The target was a bacterial glyoxalase/fosfomycin resistance/dioxygenase domain-containing protein: MARLSYVIKFVADMDRAVAFYSETFGFAVKMTSPFWSEVDTGETVLALHPASAENPAGSCQLGFNLDDLRGFYEAGKVTFTAPPKEQHGTLLARMLDCEGAQVSLSG

The starting design was a 77-residue minibinder: SNGVEKVNVTEEELERLYEEGNLDELMEIVERLAKEEAATGDYTNAEAFKRIIQAGALDLESAYAMALAILRKLRAQ

Predicted complex (target, then binder):
Amino acid sequence: MARLSYVIKFVADMDRAVAFYSETFGFAVKMTSPFWSEVDTGETVLALHPASAENPAGSCQLGFNLDDLRGFYEAGKVTFTAPPKEQHGTLLARMLDCEGAQVSLSG
Amino acid sequence: SNGVEKVNVTEEELERLYEEGNLDELMEIVERLAKEEAATGDYTNAEAFKRIIQAGALDLESAYAMALAILRKLRAQ
Repeated sequence: MARLSYVIKFVADMDRAVAFYSETFGFAVKMTSPFWSEVDTGETVLALHPASAENPAGSCQLGFNLDDLRGFYEAGKVTFTAPPKEQHGTLLARMLDCEGAQVSLSG
Repeated sequence: SNGVEKVNVTEEELERLYEEGNLDELMEIVERLAKEEAATGDYTNAEAFKRIIQAGALDLESAYAMALAILRKLRAQ
């Protein structure tokens, strides 16, 4: 049905954050770069991205993968801020959660 | 062999696309470069690209930086 496929954590210092999560928990670093790094936590990818005014350091964005994103959209259960659109073989959308936070959807 | 062709792009072309603000073409180049990388057995950027796309987080600066990084990696091998 749905799974939490990744979380983006917005960080002020990429190298420090990568080192912190890998050393503290023993997570493998999948990749690192100045703009995007990934740490493998087993079932969910922890992604790291530079903070900005829109996404301050310490904030997160949740990403869910759905088996049937189009059907979920058509059911009309939540507010979509970006309707499902196909990009590079993946259907992508954005919704609001119960607190008005942006949530990314794929499926 | 998997049939993936070497992407015919230069750093100068990437910089021009960035200066032109051509996000769509930079994203296409990232995808092609990631597929070329995957053909070597390294799926790092192909997997990351899918998550960046899913997150809706790919902007002009990130697409340029990612394309440049993959290109340099592939041409240094």

The site lay mostly on the target's strands, which presented aromatic Tyr6 and Trp36, nonpolar Met31 and Leu92, polar His49, and charged Lys30, Glu38 and Arg94. Target loops added Phe35 and His88. All structures and binding outcomes described here were computed, not measured.

The starting binder met this surface mainly through helix 3, where its Glu47 and Arg51 formed salt bridges with target Lys30 and Glu38, respectively, and its Ile52 rested against target Trp36. Binder residues 54 to 56 made backbone hydrogen bonds where that helix ran into a loop. From helix 4, binder Ala65 and Met66 met target Phe35, and from helix 2, binder Glu31 hydrogen-bonded to target His88. Each design was compared with the current lead, the best one up to that point.

Versus the starting design, the S62E variant was predicted to be about an equally good binder. Binder Ser62, in helix 4, had only grazed target His49, whereas glutamate hydrogen-bonded to it and lay against target Phe35. The cost of drawing a charged group out of water may have offset these gains, and serine stayed.

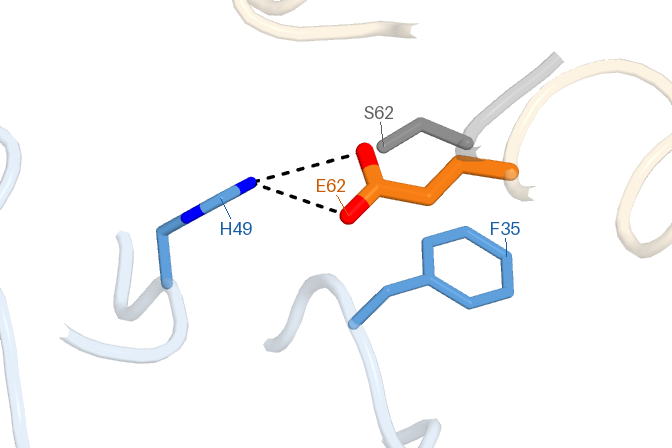
S62E is shown with the old side chain in gray, the new one in orange, and target Phe35 and His49 in blue. Only one of the repeated predictions is pictured each time, with dashes for its possible hydrogen bonds; the description keeps to bonds found in a majority of the models.

The next mutation was E47D, and the resulting design was modelled to bind about as tightly as the current lead. The shorter aspartate lost the salt bridge to target Lys30 and found no steady partner. The binder also shifted: its Arg51 and Gln54 gained contacts while its Ala55 lost some, perhaps balancing the exchange. Glu47 was retained.

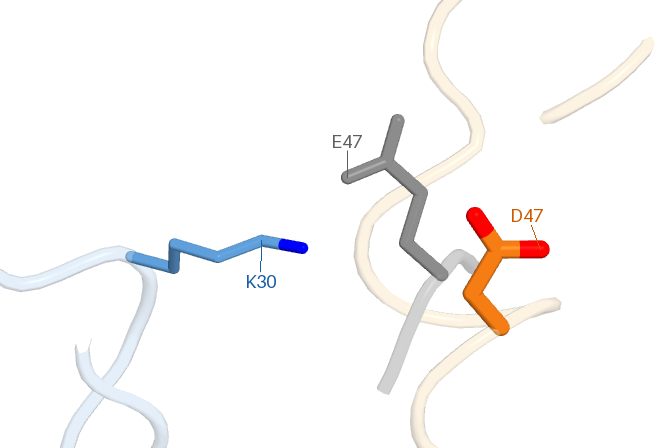
E47D is shown beside target Lys30.

In the A55I variant, predicted recognition of the target roughly equalled that of the current lead. Binder Ala55, at the end of helix 3, had touched target Tyr6 and made backbone hydrogen bonds to target Tyr6, Arg94 and Ser104. Isoleucine gave up those bonds but spread across target Tyr6, Ile8 and Trp36. The trade appeared even, so alanine remained.

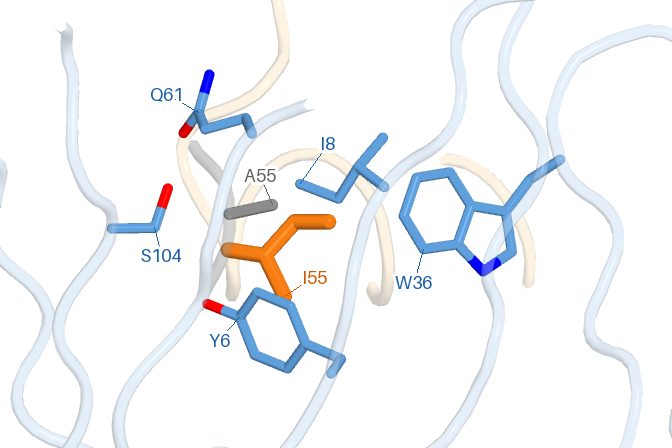
A55I appears among target Tyr6, Ile8, Trp36, Gln61 and Ser104.

Following I52F, the complex showed impaired binding in the model. Binder Ile52 had sat against target Trp36, but the phenylalanine variant could not be placed with confidence. A rigid ring may have fitted this spot poorly, although there were no reliable new contacts to support that reading.

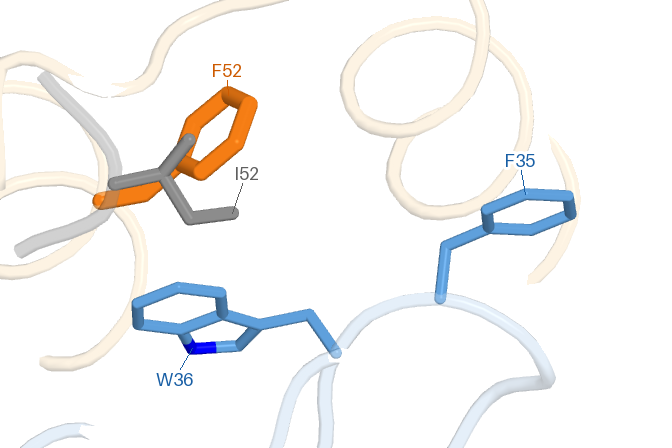
I52F is drawn with target Phe35 and Trp36.

Against the current lead, the Q54E variant was predicted to be the stronger binder, and it was carried forward. In helix 3, binder Gln54 had made a backbone hydrogen bond to target Tyr6 and touched target Ser106. Glutamate only skimmed target Tyr6, His88 and Leu92, while binder Lys50 gained contact with target His88. The new charge may have helped position Lys50, a helical turn away, but glutamate's own contacts did not explain the gain.

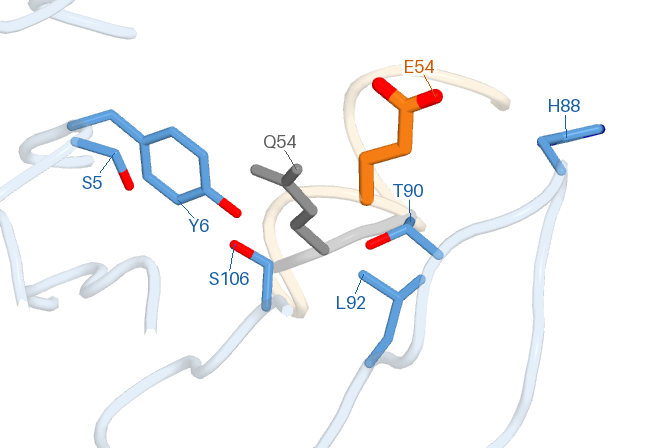
Q54E is shown with target Ser5, Tyr6, His88, Thr90, Leu92 and Ser106.

With G56W added, the design was expected to bind about as tightly as the current lead. Tryptophan kept this loop position's backbone hydrogen bond to target Gln61 and reached target Ala82, Leu92 and Arg94. Binder Ala57 gained a backbone hydrogen bond to target His49, but binder Lys50 and Ala55 parted from target His88 and Ile8, respectively. Gains and losses seemed to cancel, and glycine stayed.

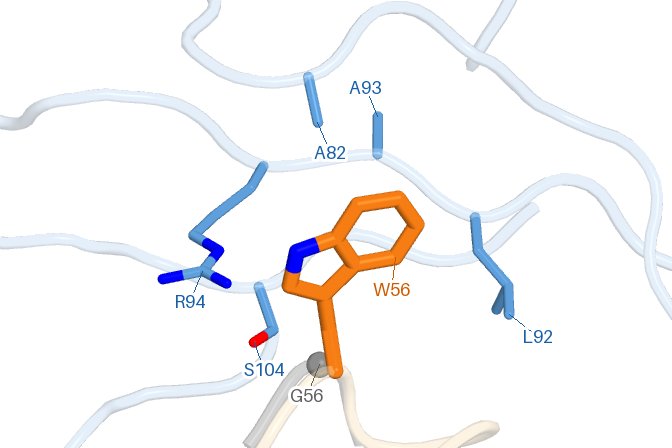
G56W appears beside target Ala82, Leu92, Ala93, Arg94 and Ser104.

In the M66I variant, computed recognition of the target was poorer than in the current lead. Both side chains met target Phe35, but contacts elsewhere rearranged, and the losses included that between binder Ile52 and target His49. Isoleucine branches close to the backbone and has less reach than methionine, which may have changed how helix 4 sat on the ring.

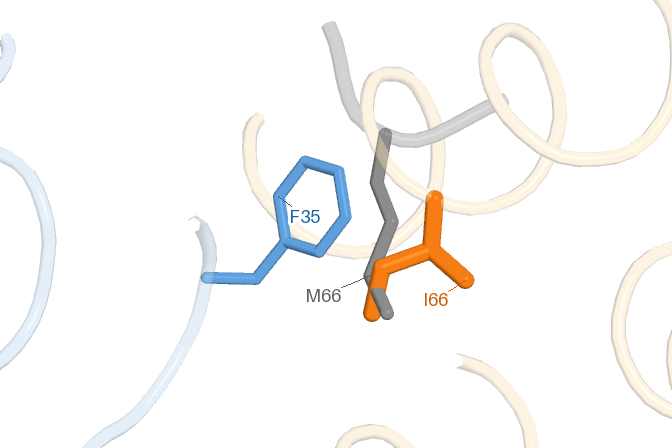
M66I is drawn next to target Phe35.

After I52V, the complex showed weaker predicted binding. In the current lead, binder Ile52 spanned target Phe35, Trp36 and His49, whereas valine, one carbon smaller, reached only Trp36. Taken with the phenylalanine result, this suggested a space that isoleucine matched in both size and shape.

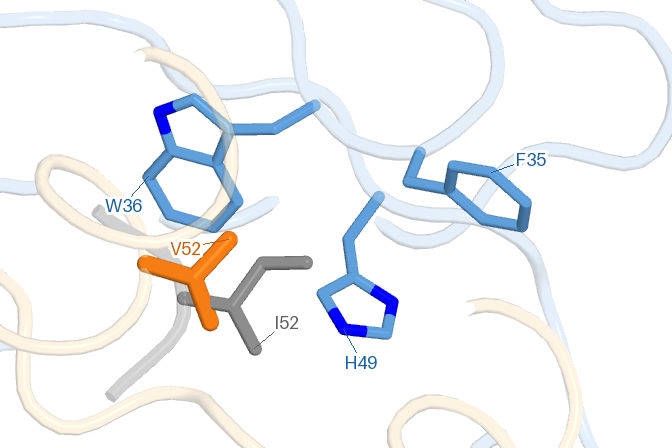
I52V is shown with target Phe35, Trp36 and His49.

Compared with the current lead, the A65D variant was predicted to bind about equally well. Alanine and aspartate alike made only glancing contact with target Phe35 from helix 4, and binder Lys50 lost touch with target His88. The position was probably exposed enough to keep a charge in water, but the mutation was not kept.

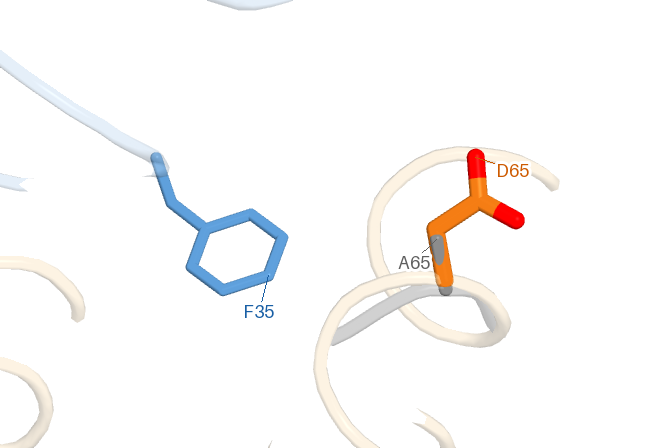
A65D appears alongside target Phe35.

T44Q was evaluated next, and it gave a looser binder than the current lead in the model. Binder Thr44, in helix 3, had rested on target Ser33, and glutamine extended to target Pro34 as well. However, binder Lys50 drew away from target His88, and binder Ala55 from target Ile8. The same losses had accompanied G56W without a net penalty, so they were at most a partial explanation.

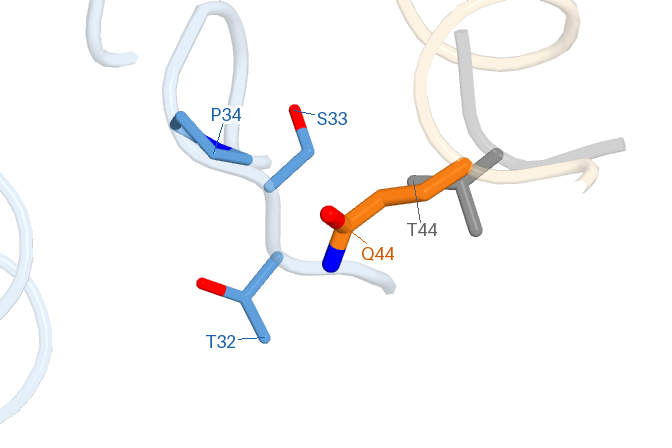
T44Q is drawn with target Thr32, Ser33 and Pro34.

In the A55F variant, modelled recognition of the target was about level with the current lead. Phenylalanine preserved alanine's contacts with target Tyr6, Ile8 and Trp36 and its backbone hydrogen bond to target Ser104, and added target Val45 and Ala47. As with isoleucine, there seemed to be room for a larger nonpolar group but no reward for it, and the lead stood.

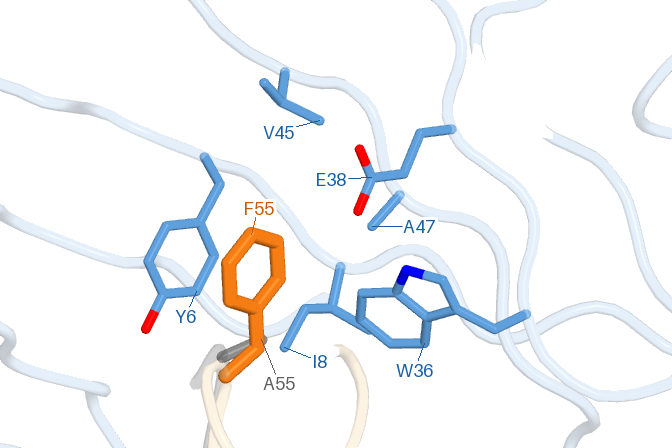
A55F is shown among target Tyr6, Ile8, Trp36, Glu38, Val45 and Ala47.

Following R51Y, the complex was predicted to bind less well. Like binder Arg51 before it, tyrosine lay against target Met31 and Trp36, but it could not form the salt bridge to target Glu38. Binder Ala55 also lost contact with target Ile8. Since the packing at position 51 survived, the missing positive charge was the likeliest cause.

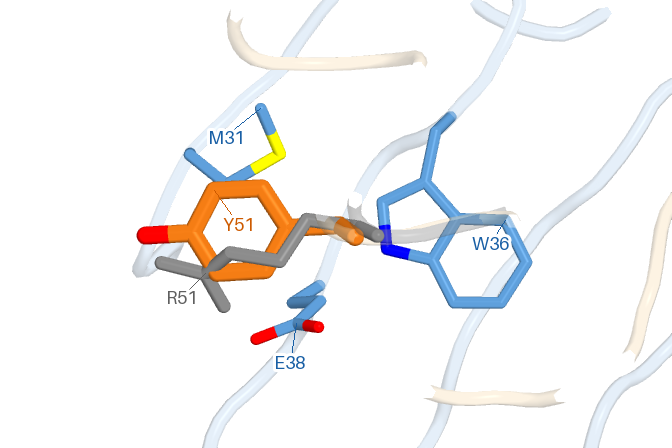
R51Y appears with target Met31, Trp36 and Glu38.

Versus the current lead, the S62T variant was computed to be the stronger binder, making Q54E/S62T the new lead. Serine had only brushed target His49, Pro50 and Ser52, whereas threonine settled against His49. Binder Ala57 gained a backbone hydrogen bond to that histidine, and binder Ala65 closed on target Phe35. The added methyl group plausibly filled a small gap without the charge that glutamate had brought.

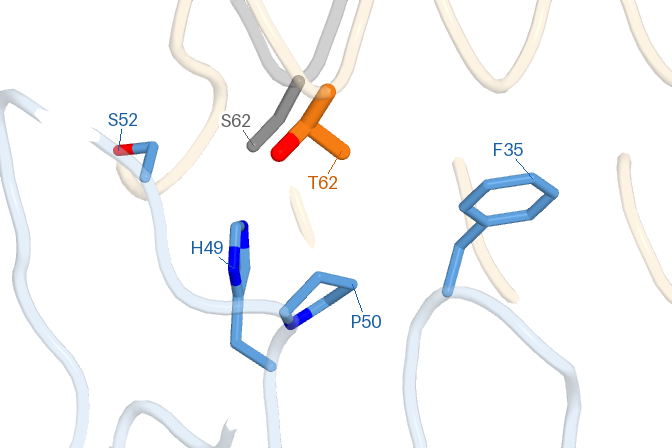
S62T is drawn with target Phe35, His49, Pro50 and Ser52.

Next came M66W, which gave a tighter predicted binder, so the current lead became Q54E/S62T/M66W. Tryptophan kept methionine's partner, target Phe35, and its broad ring probably covered that side chain better than methionine or isoleucine could. Elsewhere, binder Arg51 and Ala57 gained packing against target Glu38 and Trp36, respectively, though other contacts lapsed, including that of binder Ile52 with target Phe35.

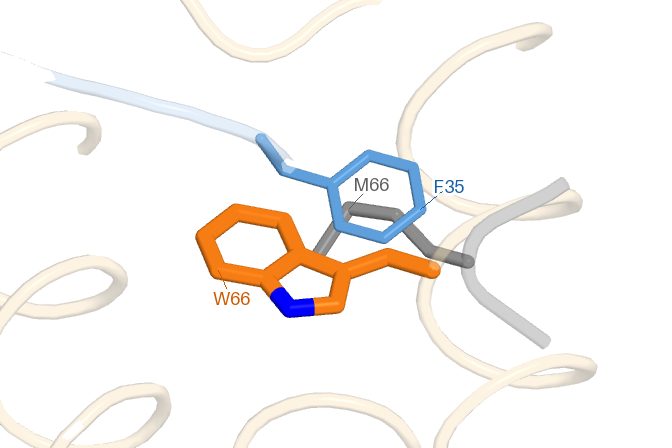
M66W is shown beside target Phe35.

In the T62H variant, predicted recognition of the target was far poorer than in the current lead. Histidine kept threonine's contact with target His49 and added target Phe35 and Pro50, while binder Arg51 gained a hydrogen bond to target Tyr6. These additions did not explain the drop. Perhaps a rigid ring crowded a space that small residues fitted and flexible glutamate could adapt to.

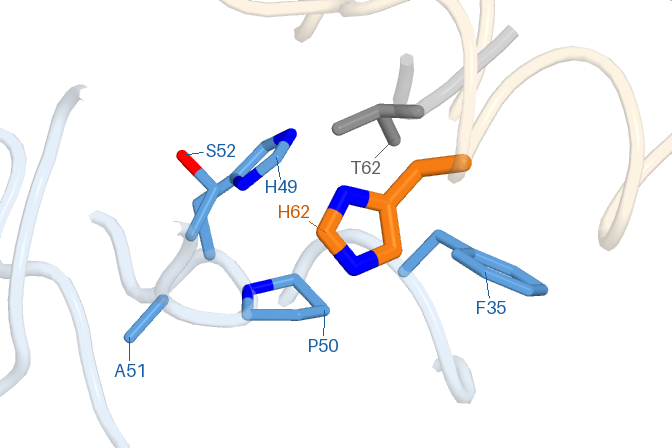
T62H appears among target Phe35, His49, Pro50, Ala51 and Ser52.

Following A48I, the modelled complex showed severely impaired binding. Binder Ala48, in helix 3, had lain just within reach of target Met31, Ser33 and Trp36, and isoleucine pressed against them. Meanwhile, binder Thr44 lost target Ser33 and binder Ala65 lost target Phe35, although binder Ile53 and Thr62 gained contacts. The extra bulk may have acted as a wedge beneath the helix.

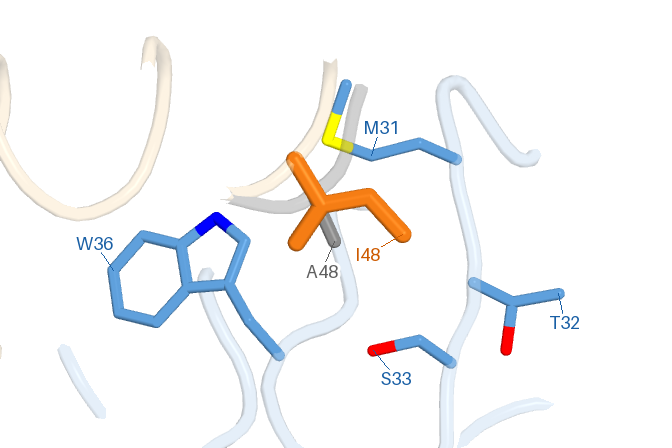
A48I is drawn with target Met31, Thr32, Ser33 and Trp36.

Relative to the current lead, the R51I variant was predicted to be a much weaker binder. Isoleucine offered nonpolar contact with target Met31 and Trp36 and removed a positive charge near target Lys30, but it forfeited the salt bridge to target Glu38. As with tyrosine, the result suggested that this pairing was worth more than any relief from repulsion.

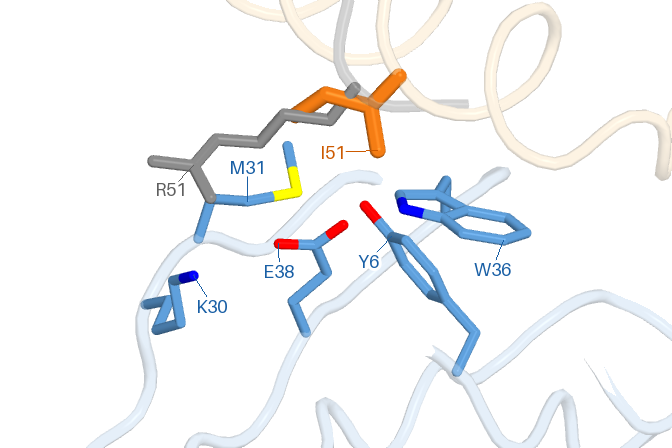
R51I is shown with target Tyr6, Lys30, Met31, Trp36 and Glu38.

The G56M mutation gave a design expected to bind far more loosely than the current lead. Binder Gly56 had made only faint contact with target Leu92, Arg94 and Ser104, and no dependable bound arrangement emerged for methionine. Glycine allows unusual backbone angles, but tryptophan had been tolerated here in an earlier lead, so neither a need for glycine nor size alone explained the result.

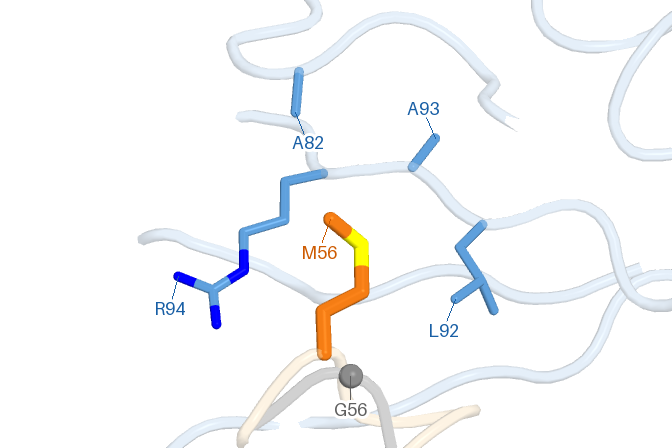
G56M appears beside target Ala82, Leu92, Ala93 and Arg94.

In the D59F variant, computed recognition of the target fell far below that of the current lead. Binder Asp59, in the loop, had hovered at the edge of target His49, Ser52 and Asn55. Phenylalanine lay against target Phe10, His49, Gln61 and Arg94, and binder Leu58 gained a backbone hydrogen bond to that arginine. The richer contacts left the loss unexplained, though aspartate may have been stabilizing the start of helix 4, as it often does just before a helix.

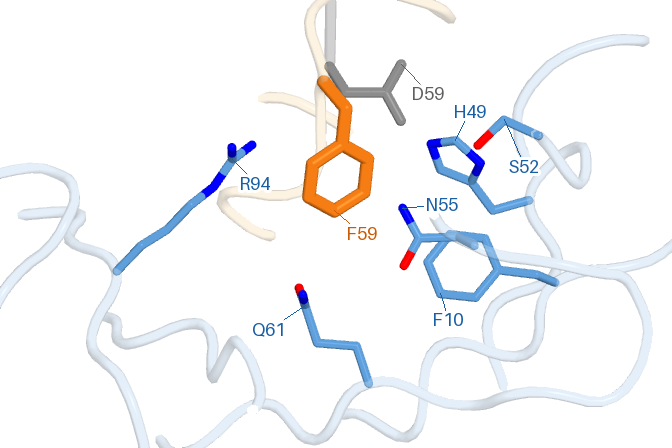
D59F is drawn among target Phe10, His49, Ser52, Asn55, Gln61 and Arg94.

The best design overall was Q54E/S62T/M66W, which had a confidently modelled interface and was predicted to bind far better than the start: SNGVEKVNVTEEELERLYEEGNLDELMEIVERLAKEEAATGDYTNAEAFKRIIEAGALDLETAYAWALAILRKLRAQ

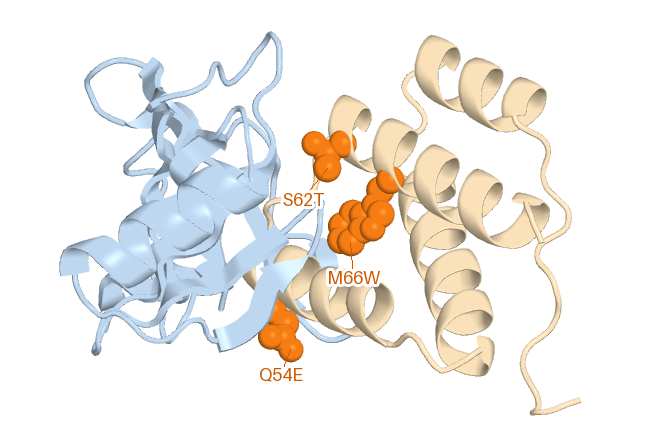
The whole final complex is shown with the target in pale blue, the binder in pale orange, and the Q54E/S62T/M66W side chains as orange spheres.

The predictions favored a binder whose helix 3 supplied a positive charge at position 51, where arginine paired with target Glu38, and a medium-sized nonpolar group at 52, where isoleucine fitted target Trp36. They also preferred small alanine at 48, threonine at 44 and, for less clear reasons, glutamate at 54. On binder helix 4, they favored compact threonine at 62 against target His49 and a broad aromatic ring at 66 against target Phe35. The binder's connecting loop contributed through Ala57, which met target Trp36 and His49, and fared better with aspartate than with phenylalanine at 59.

Binder positions 47, 55 and 65 tolerated the mutations tried without benefiting. The predictions argued against removing the charge at 51, enlarging or trimming Ile52, adding bulk at 48, or placing methionine at 56, histidine at 62 or isoleucine at 66. Several of the poorest designs gained contacts, so matching shape and charge to each part of the site was a better guide to predicted binding than touching more of it.